# Designing a minibinder against a small heat shock protein domain

The target is an SHSP (small heat shock protein) domain-containing protein from Pentapetalae: MVGQDHVHNPKMKPPIVLTGTAKEGSTGPPIGLIDIGISQSAYLFRVALPGIRNNQSNLKCEIQRDGRVHIEGVVPNVQGLLKSSSTIYQMKFQQRNPPGPFTISFNLPGPVDPRLFSPNFRSDGILEVVVMRPKTQDTNNSSR

The starting design is a 63-residue minibinder: EKLRFIFDINMFLKLKAKGRPEFEKFFKQYMDENDDLDKEQKEEAREIFLEQMDEAEKEFKEQ

Predicted complex (target, then binder):
Amino acid sequence: MVGQDHVHNPKMKPPIVLTGTAKEGSTGPPIGLIDIGISQSAYLFRVALPGIRNNQSNLKCEIQRDGRVHIEGVVPNVQGLLKSSSTIYQMKFQQRNPPGPFTISFNLPGPVDPRLFSPNFRSDGILEVVVMRPKTQDTNNSSR
Amino acid sequence: EKLRFIFDINMFLKLKAKGRPEFEKFFKQYMDENDDLDKEQKEEAREIFLEQMDEAEKEFKEQ
């Protein structure tokens, strides 16, 4: 599902100036930026999904035992209309969340137990997931 | 054989939005259906996931 030349019309792009960490933060699209953390028993990962509502029915996640993660969903509103309060706006310039299907794939640093996970959607549009690492015998076999 | 899970993330989020008692009921049933999991690991996961849920709610209220 390769994007069309509809929502990123270069002729409609306003001048935008970025400074500081806004200029240095990301080289990828606004959806799909990830952070990965590790603890002794779990991985935590965060996925930027600004403007993606959890009430959309198509957010799905696949987690594999070897640590591969695949997330897919659909950005709605292919018509480019935004309702705010009682007013409907036609989007003239939209850099964020082009409508259509998306996928996000990455690897965690090691294996997991995919039966033991917990997702949360943060108020800032970040999906946060904790997934348990498998129980290992090497660190606990002989100590109390 | 390779184990993988495909979940509807919205189902989990809707369940958590109903509150802690409903989530704990679901989690117990889910863990019972996976009876080959170690009891200590089940309890550790339960504690971690509940703390995650509480911290997410706290950060939302403070922001």

The site includes two stretches of target strand, Lys60 to Gln64 and Phe117 to Phe121, along with neighboring strand residues and loops carrying Arg65, Arg115, Leu116 and Lys135. The binder pairs a short strand with the first stretch and lays its three helices against the surrounding surface. All structures and outcomes here are computed, and none is measured in an experiment.

## Trial 1: F49L

Phe49, in the binder's third helix, rests against target Leu116, Phe117, Ser118, Val130 and Met132. What happens when it becomes leucine?

Computed binding goes down, and the starting design stays. The variant has no reliably predicted placement on the target, so its contacts are unknown. Leucine may be too small to cover this broad, mostly nonpolar patch.

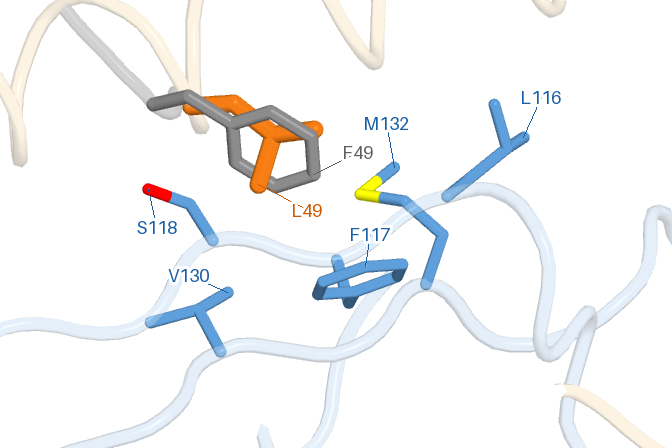
F49L beside target Leu116, Phe117, Ser118, Val130 and Met132, with the old side chain gray, the new one orange and target residues blue. Only one of the repeated predictions is pictured each time, with dashes for its possible hydrogen bonds; some don't hold up in repeat predictions, and the text doesn't count them.

## Trial 2: E44T

Binder Glu44, in the same helix, hydrogen-bonds to target Ser41 and lies against Met132. How does threonine compare?

Predicted affinity is about the same, and Glu44 remains. Threonine keeps the Met132 contact but loses the hydrogen bond, which apparently contributes little.

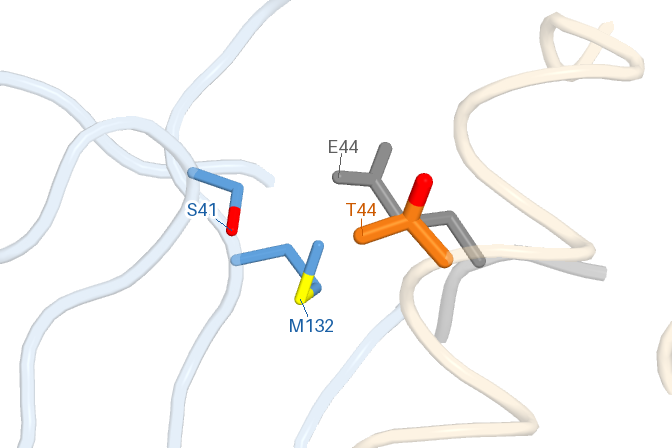
E44T with target Ser41 and Met132.

## Trial 3: A45N

Next along the binder helix, Ala45 touches target Leu116 and Met132. What does a larger, polar asparagine do here?

The variant is predicted to bind better and becomes the best design so far. Asn45 gives up Met132, keeps Leu116 and hydrogen-bonds to the backbone of target Phe117. An amide can satisfy an exposed backbone group as a methyl cannot, which probably explains the gain. Other contacts shift too: binder Asn34 gains a hydrogen bond to target Arg115, and binder Phe49 trades target Leu116 for Pro119.

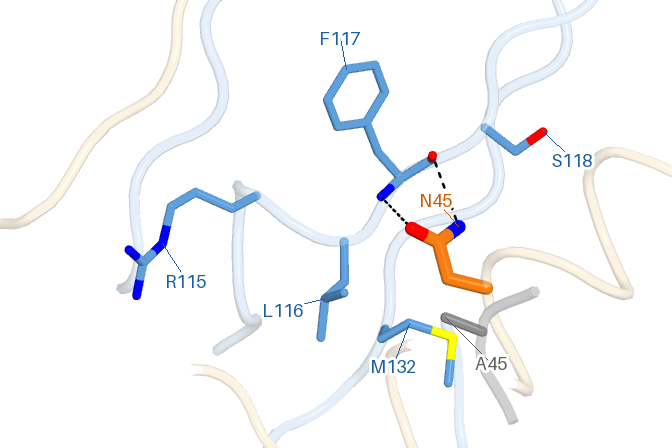
A45N among target Arg115, Leu116, Phe117, Ser118 and Met132.

## Trial 4: L13N/M31D

Leu13, in the binder's first helix, contacts target Asn54, Asn120 and Phe121, while Met31 in its second helix meets target Leu116. What follows when both become polar?

Predicted affinity is far lower, with no dependable model of the complex, and both replacements are dropped. A charge beside Leu116 could be costly, as could a shorter side chain at position 13, but their effects cannot be separated.

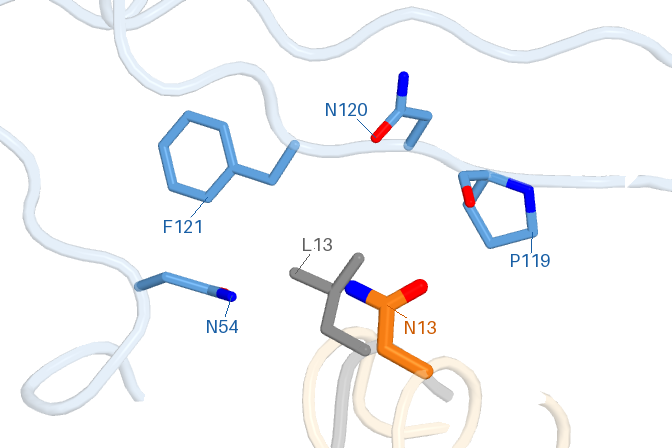
L13N near target Asn54, Pro119, Asn120 and Phe121.

## Trial 5: I6T

Ile6, on the binder's strand, lies against target Glu62. Does threonine change the prediction?

Computed binding holds about level, so Ile6 stays. Threonine keeps the contact and adds a hydrogen bond to Glu62. Both residues are beta-branched and suit a strand, and the new bond may merely replace one with water.

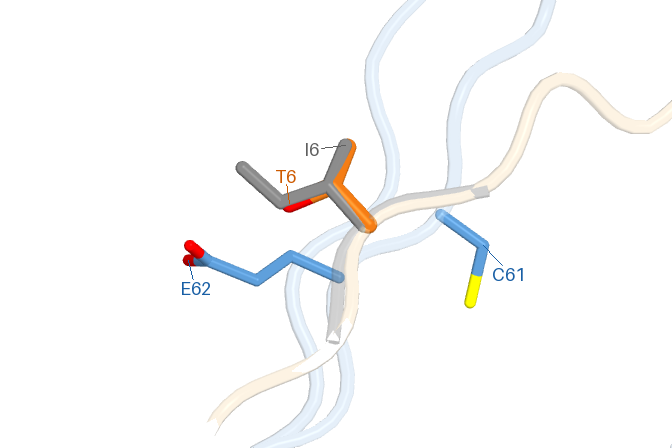
I6T with target Cys61 and Glu62.

## Trial 6: L3F

Just before the strand, binder Leu3 shares a backbone hydrogen bond with target Arg65 and touches both that residue and Pro114. What is the effect of an aromatic ring?

There is little change in predicted affinity, and the replacement is not kept. Phenylalanine retains both interactions with Arg65 but loses Pro114. Extra nonpolar bulk seems to offer nothing here.

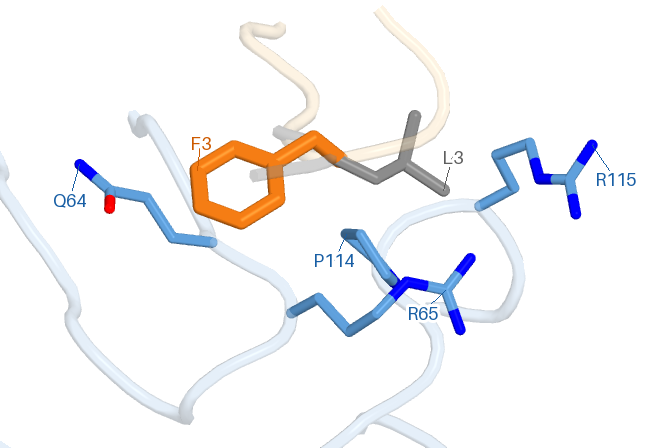
L3F beside target Gln64, Arg65, Pro114 and Arg115.

## Trial 7: L13W/D38H

Binder Leu13 sits against target Asn54, Asn120 and Phe121, and binder Asp38, in a loop, forms a salt bridge with target Lys135. How do tryptophan and histidine fare in their places?

The design is predicted to bind worse and is set aside. Its position on the target is uncertain. Tryptophan might crowd its neighbors, and histidine removes a negative charge facing Lys135; either or both could be responsible.

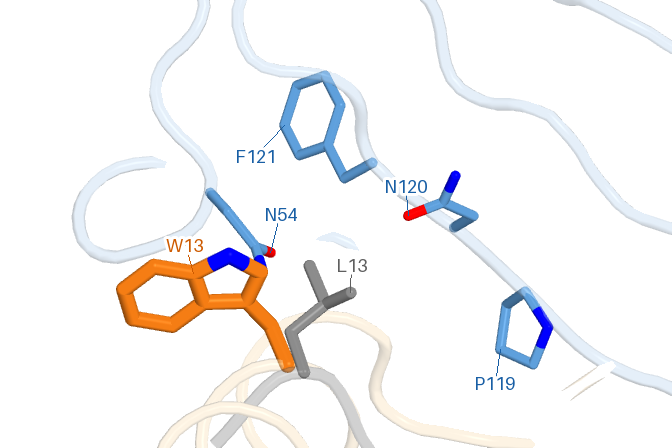
L13W near target Asn54, Pro119, Asn120 and Phe121.

## Trial 8: D8E

Asp8, at the end of the binder's strand, only grazes target Leu59. What comes of lengthening it by one methylene group?

Computed binding goes down sharply, no trustworthy complex emerges, and Asp8 stays. The contacts do not explain this. Aspartate often caps the start of a helix better than glutamate does, so it may help shape the binder where its first helix begins.

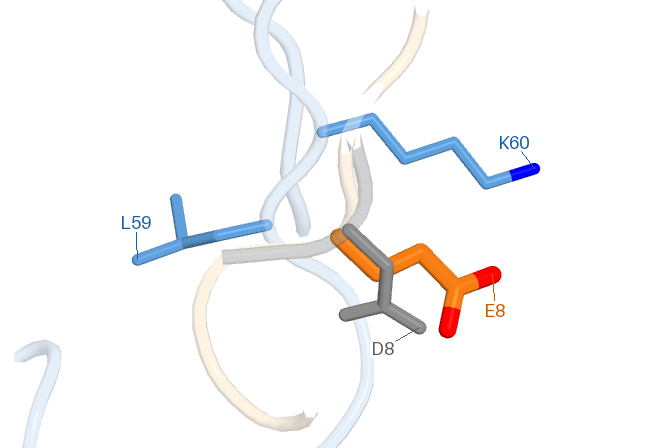
D8E with target Leu59 and Lys60.

## Trial 9: I9V

Binder Ile9 opens the first helix, makes a backbone hydrogen bond with target Leu59 and nestles against Leu59, Cys61 and Leu127. How does the smaller valine compare?

It is predicted to bind about as well, and Ile9 is retained. Valine loses Cys61 but preserves the backbone bond and both leucine contacts, which seems to be enough.

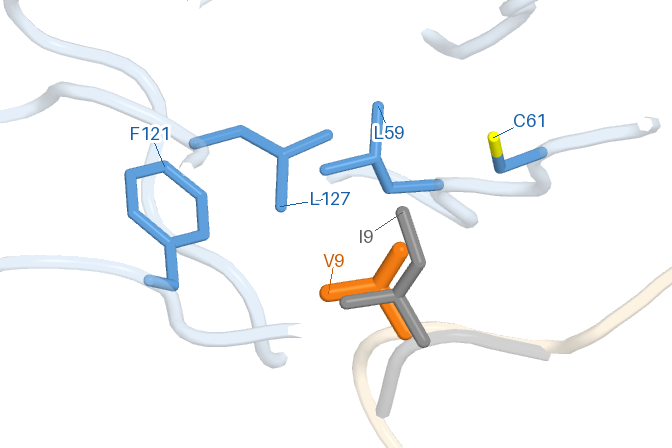
I9V among target Leu59, Cys61, Phe121 and Leu127.

## Trial 10: F49L

With Asn45 in place, binder Phe49 lies on target Phe117, Ser118 and Pro119. What does leucine do in this setting?

Predicted affinity is lower, so Phe49 stays. This time the contacts can be read: leucine reaches only Ser118. The ring's contact with Phe117, present in both settings, is a likely part of its value.

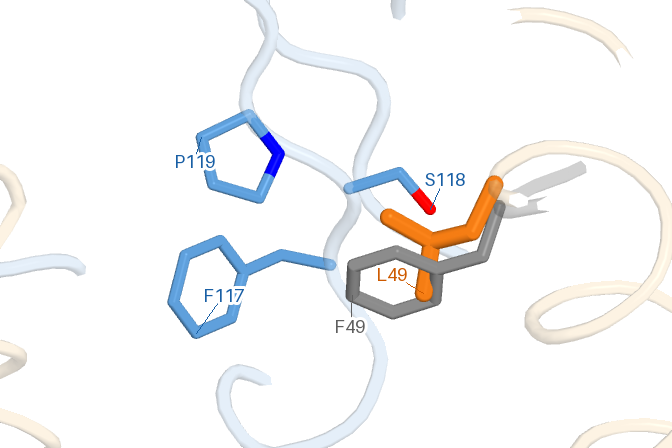
F49L beside target Phe117, Ser118 and Pro119.

## Trial 11: L3D/L13Q

Binder Leu3 touches target Arg65 and Pro114, and binder Leu13 touches target Asn54, Asn120 and Phe121. What if they become aspartate and glutamine?

Computed binding goes up, making this the best design so far. Asp3 keeps the backbone bond with Arg65 and adds a salt bridge to it. Gln13 lies against Phe121 and hydrogen-bonds to its backbone. Binder Lys2 also gains a bond to the backbone of target Arg65, though it comes close to the like charge of Arg115. Both replacements find plausible polar partners, and this trial cannot divide the credit.

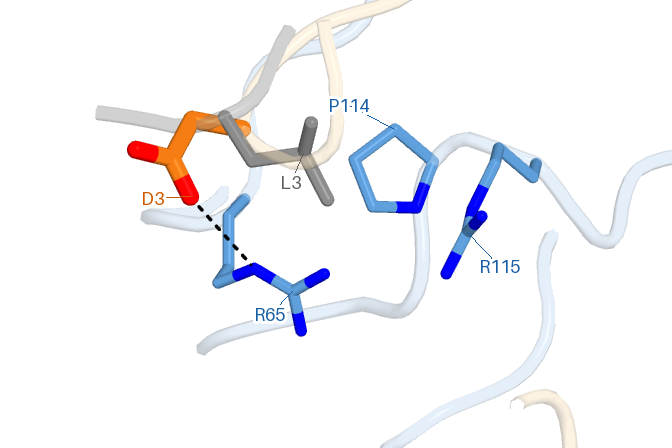
L3D with target Arg65, Pro114 and Arg115.

## Trial 12: I9Q

Binder Ile9 now contacts target Leu59, Phe121 and Leu127, and keeps its backbone bond to Leu59. What does glutamine do there?

The variant is predicted to bind far worse and is discarded. The backbone bond and the Leu59 and Phe121 contacts survive, but Leu127 is lost. Since valine is tolerated, the likely problem is a polar amide in a hydrophobic pocket.

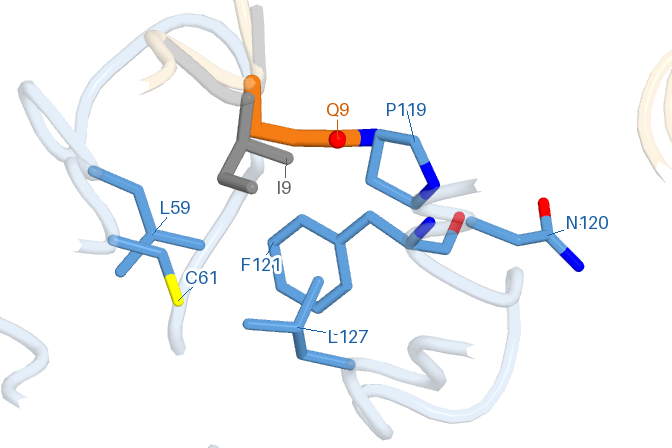
I9Q among target Leu59, Cys61, Phe121 and Leu127.

## Trial 13: Q41E

Gln41, in the binder's third helix, touches target Leu116 and Lys135 and hydrogen-bonds to the backbone of Arg133. How does glutamate, similar in shape but charged, perform?

Predicted affinity is lower, and Gln41 stays. Glu41 keeps the packing, but loses the hydrogen bond and sits near negatively charged target Asp113. Repulsion and the loss of the amide's hydrogen donor probably both contribute.

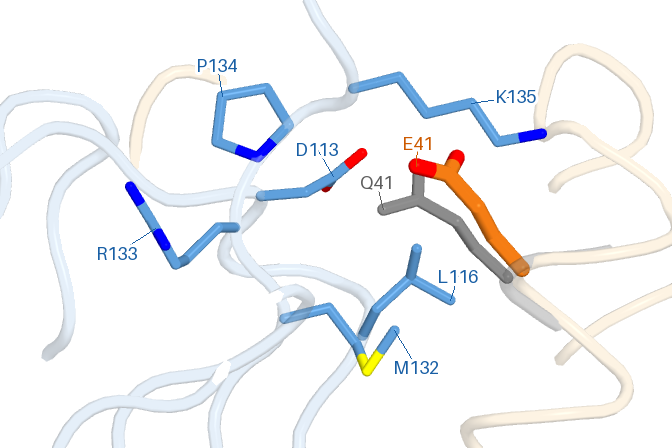
Q41E near target Asp113, Leu116, Arg133 and Lys135.

## Trial 14: Q41E/Q52S

Binder Gln41 bonds to the backbone of target Arg133. Farther along the helix, binder Gln52 hydrogen-bonds to both the backbone and side chain of target Ser118 and touches Asn120. What happens with glutamate and serine together?

Computed binding goes down steeply, and neither is kept. Glu41 again lies near Asp113, while Ser52 hardly reaches the target. The drop exceeds that for Q41E alone, suggesting that Gln52's length and hydrogen bonds matter.

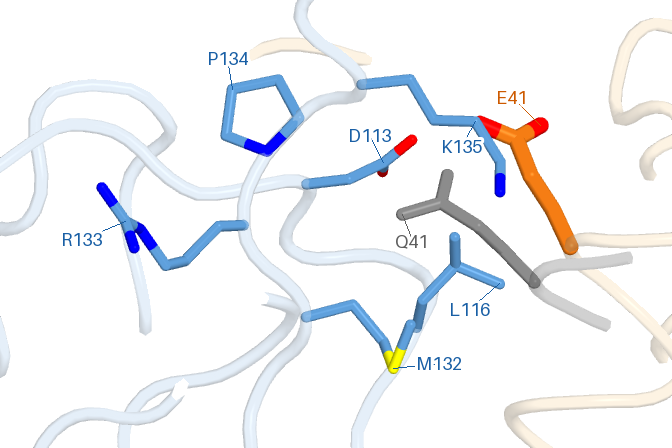
Q41E with target Asp113, Leu116, Arg133 and Lys135.

## Trial 15: D36N

Asp36, in the loop between the binder's second and third helices, forms a salt bridge with target Arg115. What changes with neutral asparagine?

The design is predicted to bind worse, so Asp36 remains. The salt bridge becomes an ordinary hydrogen bond, and binder Asn34 loses its own bond to Arg115. The negative charge appears to help hold this arginine.

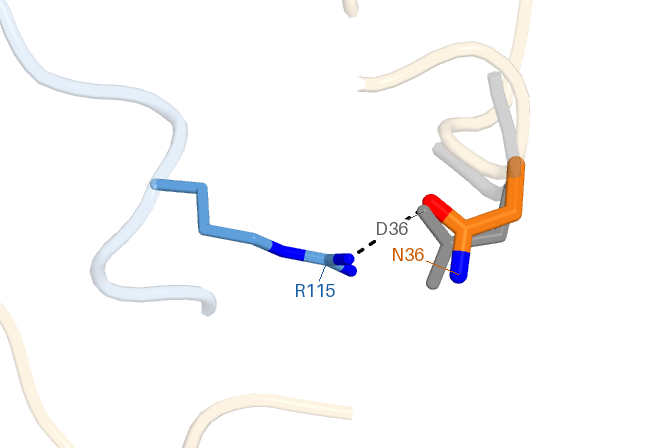
D36N with target Arg115.

## Trial 16: D3L

Binder Asp3 meets target Arg65 through a backbone bond and a salt bridge. What if leucine returns while Gln13 stays?

Computed binding goes down, and Asp3 is retained. Leucine keeps the backbone bond but cannot form the salt bridge. This isolates a benefit of Asp3, probably from its charge, while the separate contribution of Gln13 remains unknown.

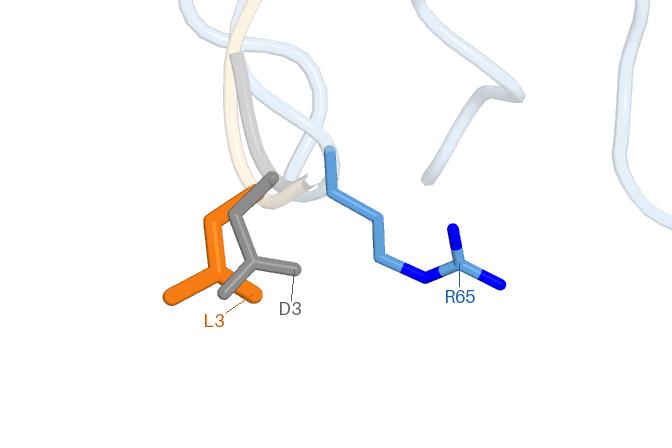
D3L with target Arg65.

## Trial 17: F5M

Phe5, on the binder's strand, pairs its backbone with target Ile63 and rests on Pro114 and Phe117. How does methionine compare?

Predicted affinity is higher, and this becomes the best design so far. Met5 preserves those interactions and also touches target Arg115. Its flexible, nonpolar chain may follow this surface more closely than a rigid ring.

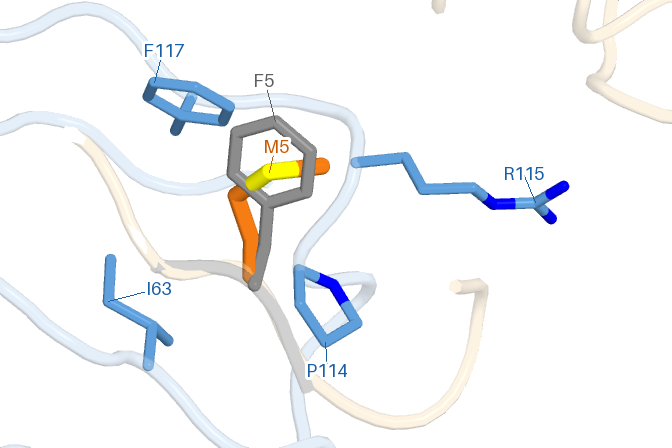
F5M among target Ile63, Pro114, Arg115 and Phe117.

## Trial 18: N10G

Asn10, in the binder's first helix, lies against target Asn54 and Asn55. What does removing its side chain do?

Computed binding is essentially unchanged, and Asn10 stays. Glycine only brushes that loop, while binder Ile9 gains contact with target Cys61 and binder Gln13 with target Asn54. These may compensate, or the original contacts may count for little.

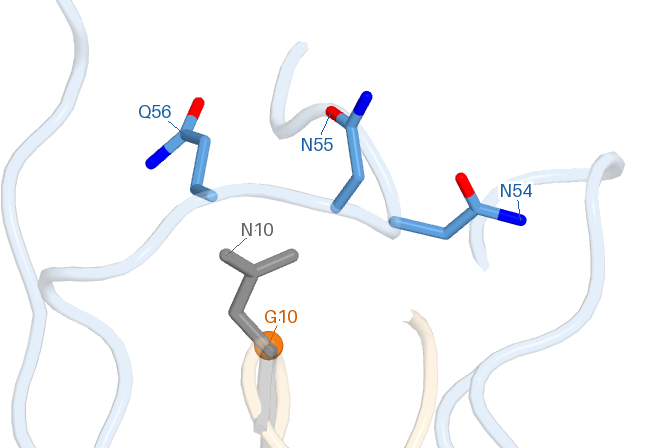
N10G beside target Asn54, Asn55 and Gln56.

## Trial 19: D8A/E59N

Binder Asp8 now forms a salt bridge with target Lys60, while binder Glu59, late in the third helix, scarcely touches target Ser123. What follows when they become alanine and asparagine?

Predicted affinity is much lower, and both replacements are rejected. Ala8 loses the salt bridge, Asn59 has no consistent partner, and binder Phe49 loses contact with target Phe117. The result for D8E makes position 8 the likelier cause, but E59N is never tested alone.

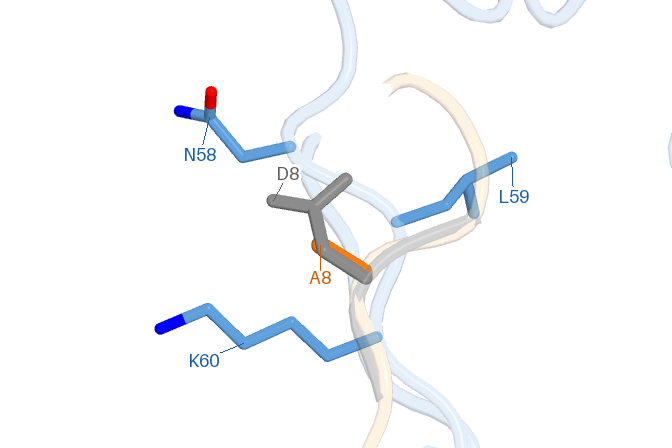
D8A near target Asn58, Leu59 and Lys60.

## The final design

The best design overall comes from trial 17 and carries L3D/F5M/L13Q/A45N. It is predicted to bind far better than the start, and its interface is modelled with confidence.

Its sequence is: EKDRMIFDINMFQKLKAKGRPEFEKFFKQYMDENDDLDKEQKEENREIFLEQMDEAEKEFKEQ

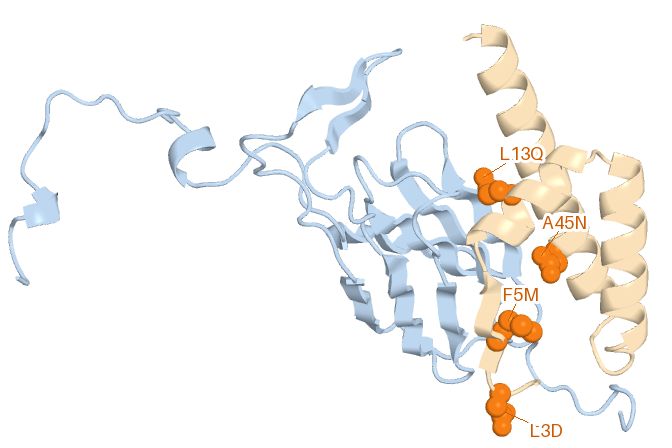
The final complex, with the target pale blue, the binder pale orange and side chains that differ from the start as orange spheres.

## What this target wants from a binder

The predictions favor a binder whose residues 3, 5, 7 and 9 pair their backbones with target Arg65, Ile63, Cys61 and Leu59. Nonpolar side chains back up this pairing: methionine at binder position 5, isoleucine or valine at 9, and phenylalanine at 49.

Around that core, they favor aspartate at binder positions 3, 8 and 36, facing target Arg65, Lys60 and Arg115. They also favor amides that reach the target backbone: binder Gln41 to Arg133, Asn45 to Phe117 and Gln52 to Ser118. Binder Gln13 fits this pattern, although its own benefit is unproven. Positions 6, 10 and 44 tolerate the replacements tried.

The changes to avoid, by these predictions, are a polar side chain at binder position 9, a smaller one at 49 or probably 52, a negative charge at 41 near target Asp113, and loss of the charge at 3 or 36. At position 8, even the step from aspartate to glutamate is predicted to be costly.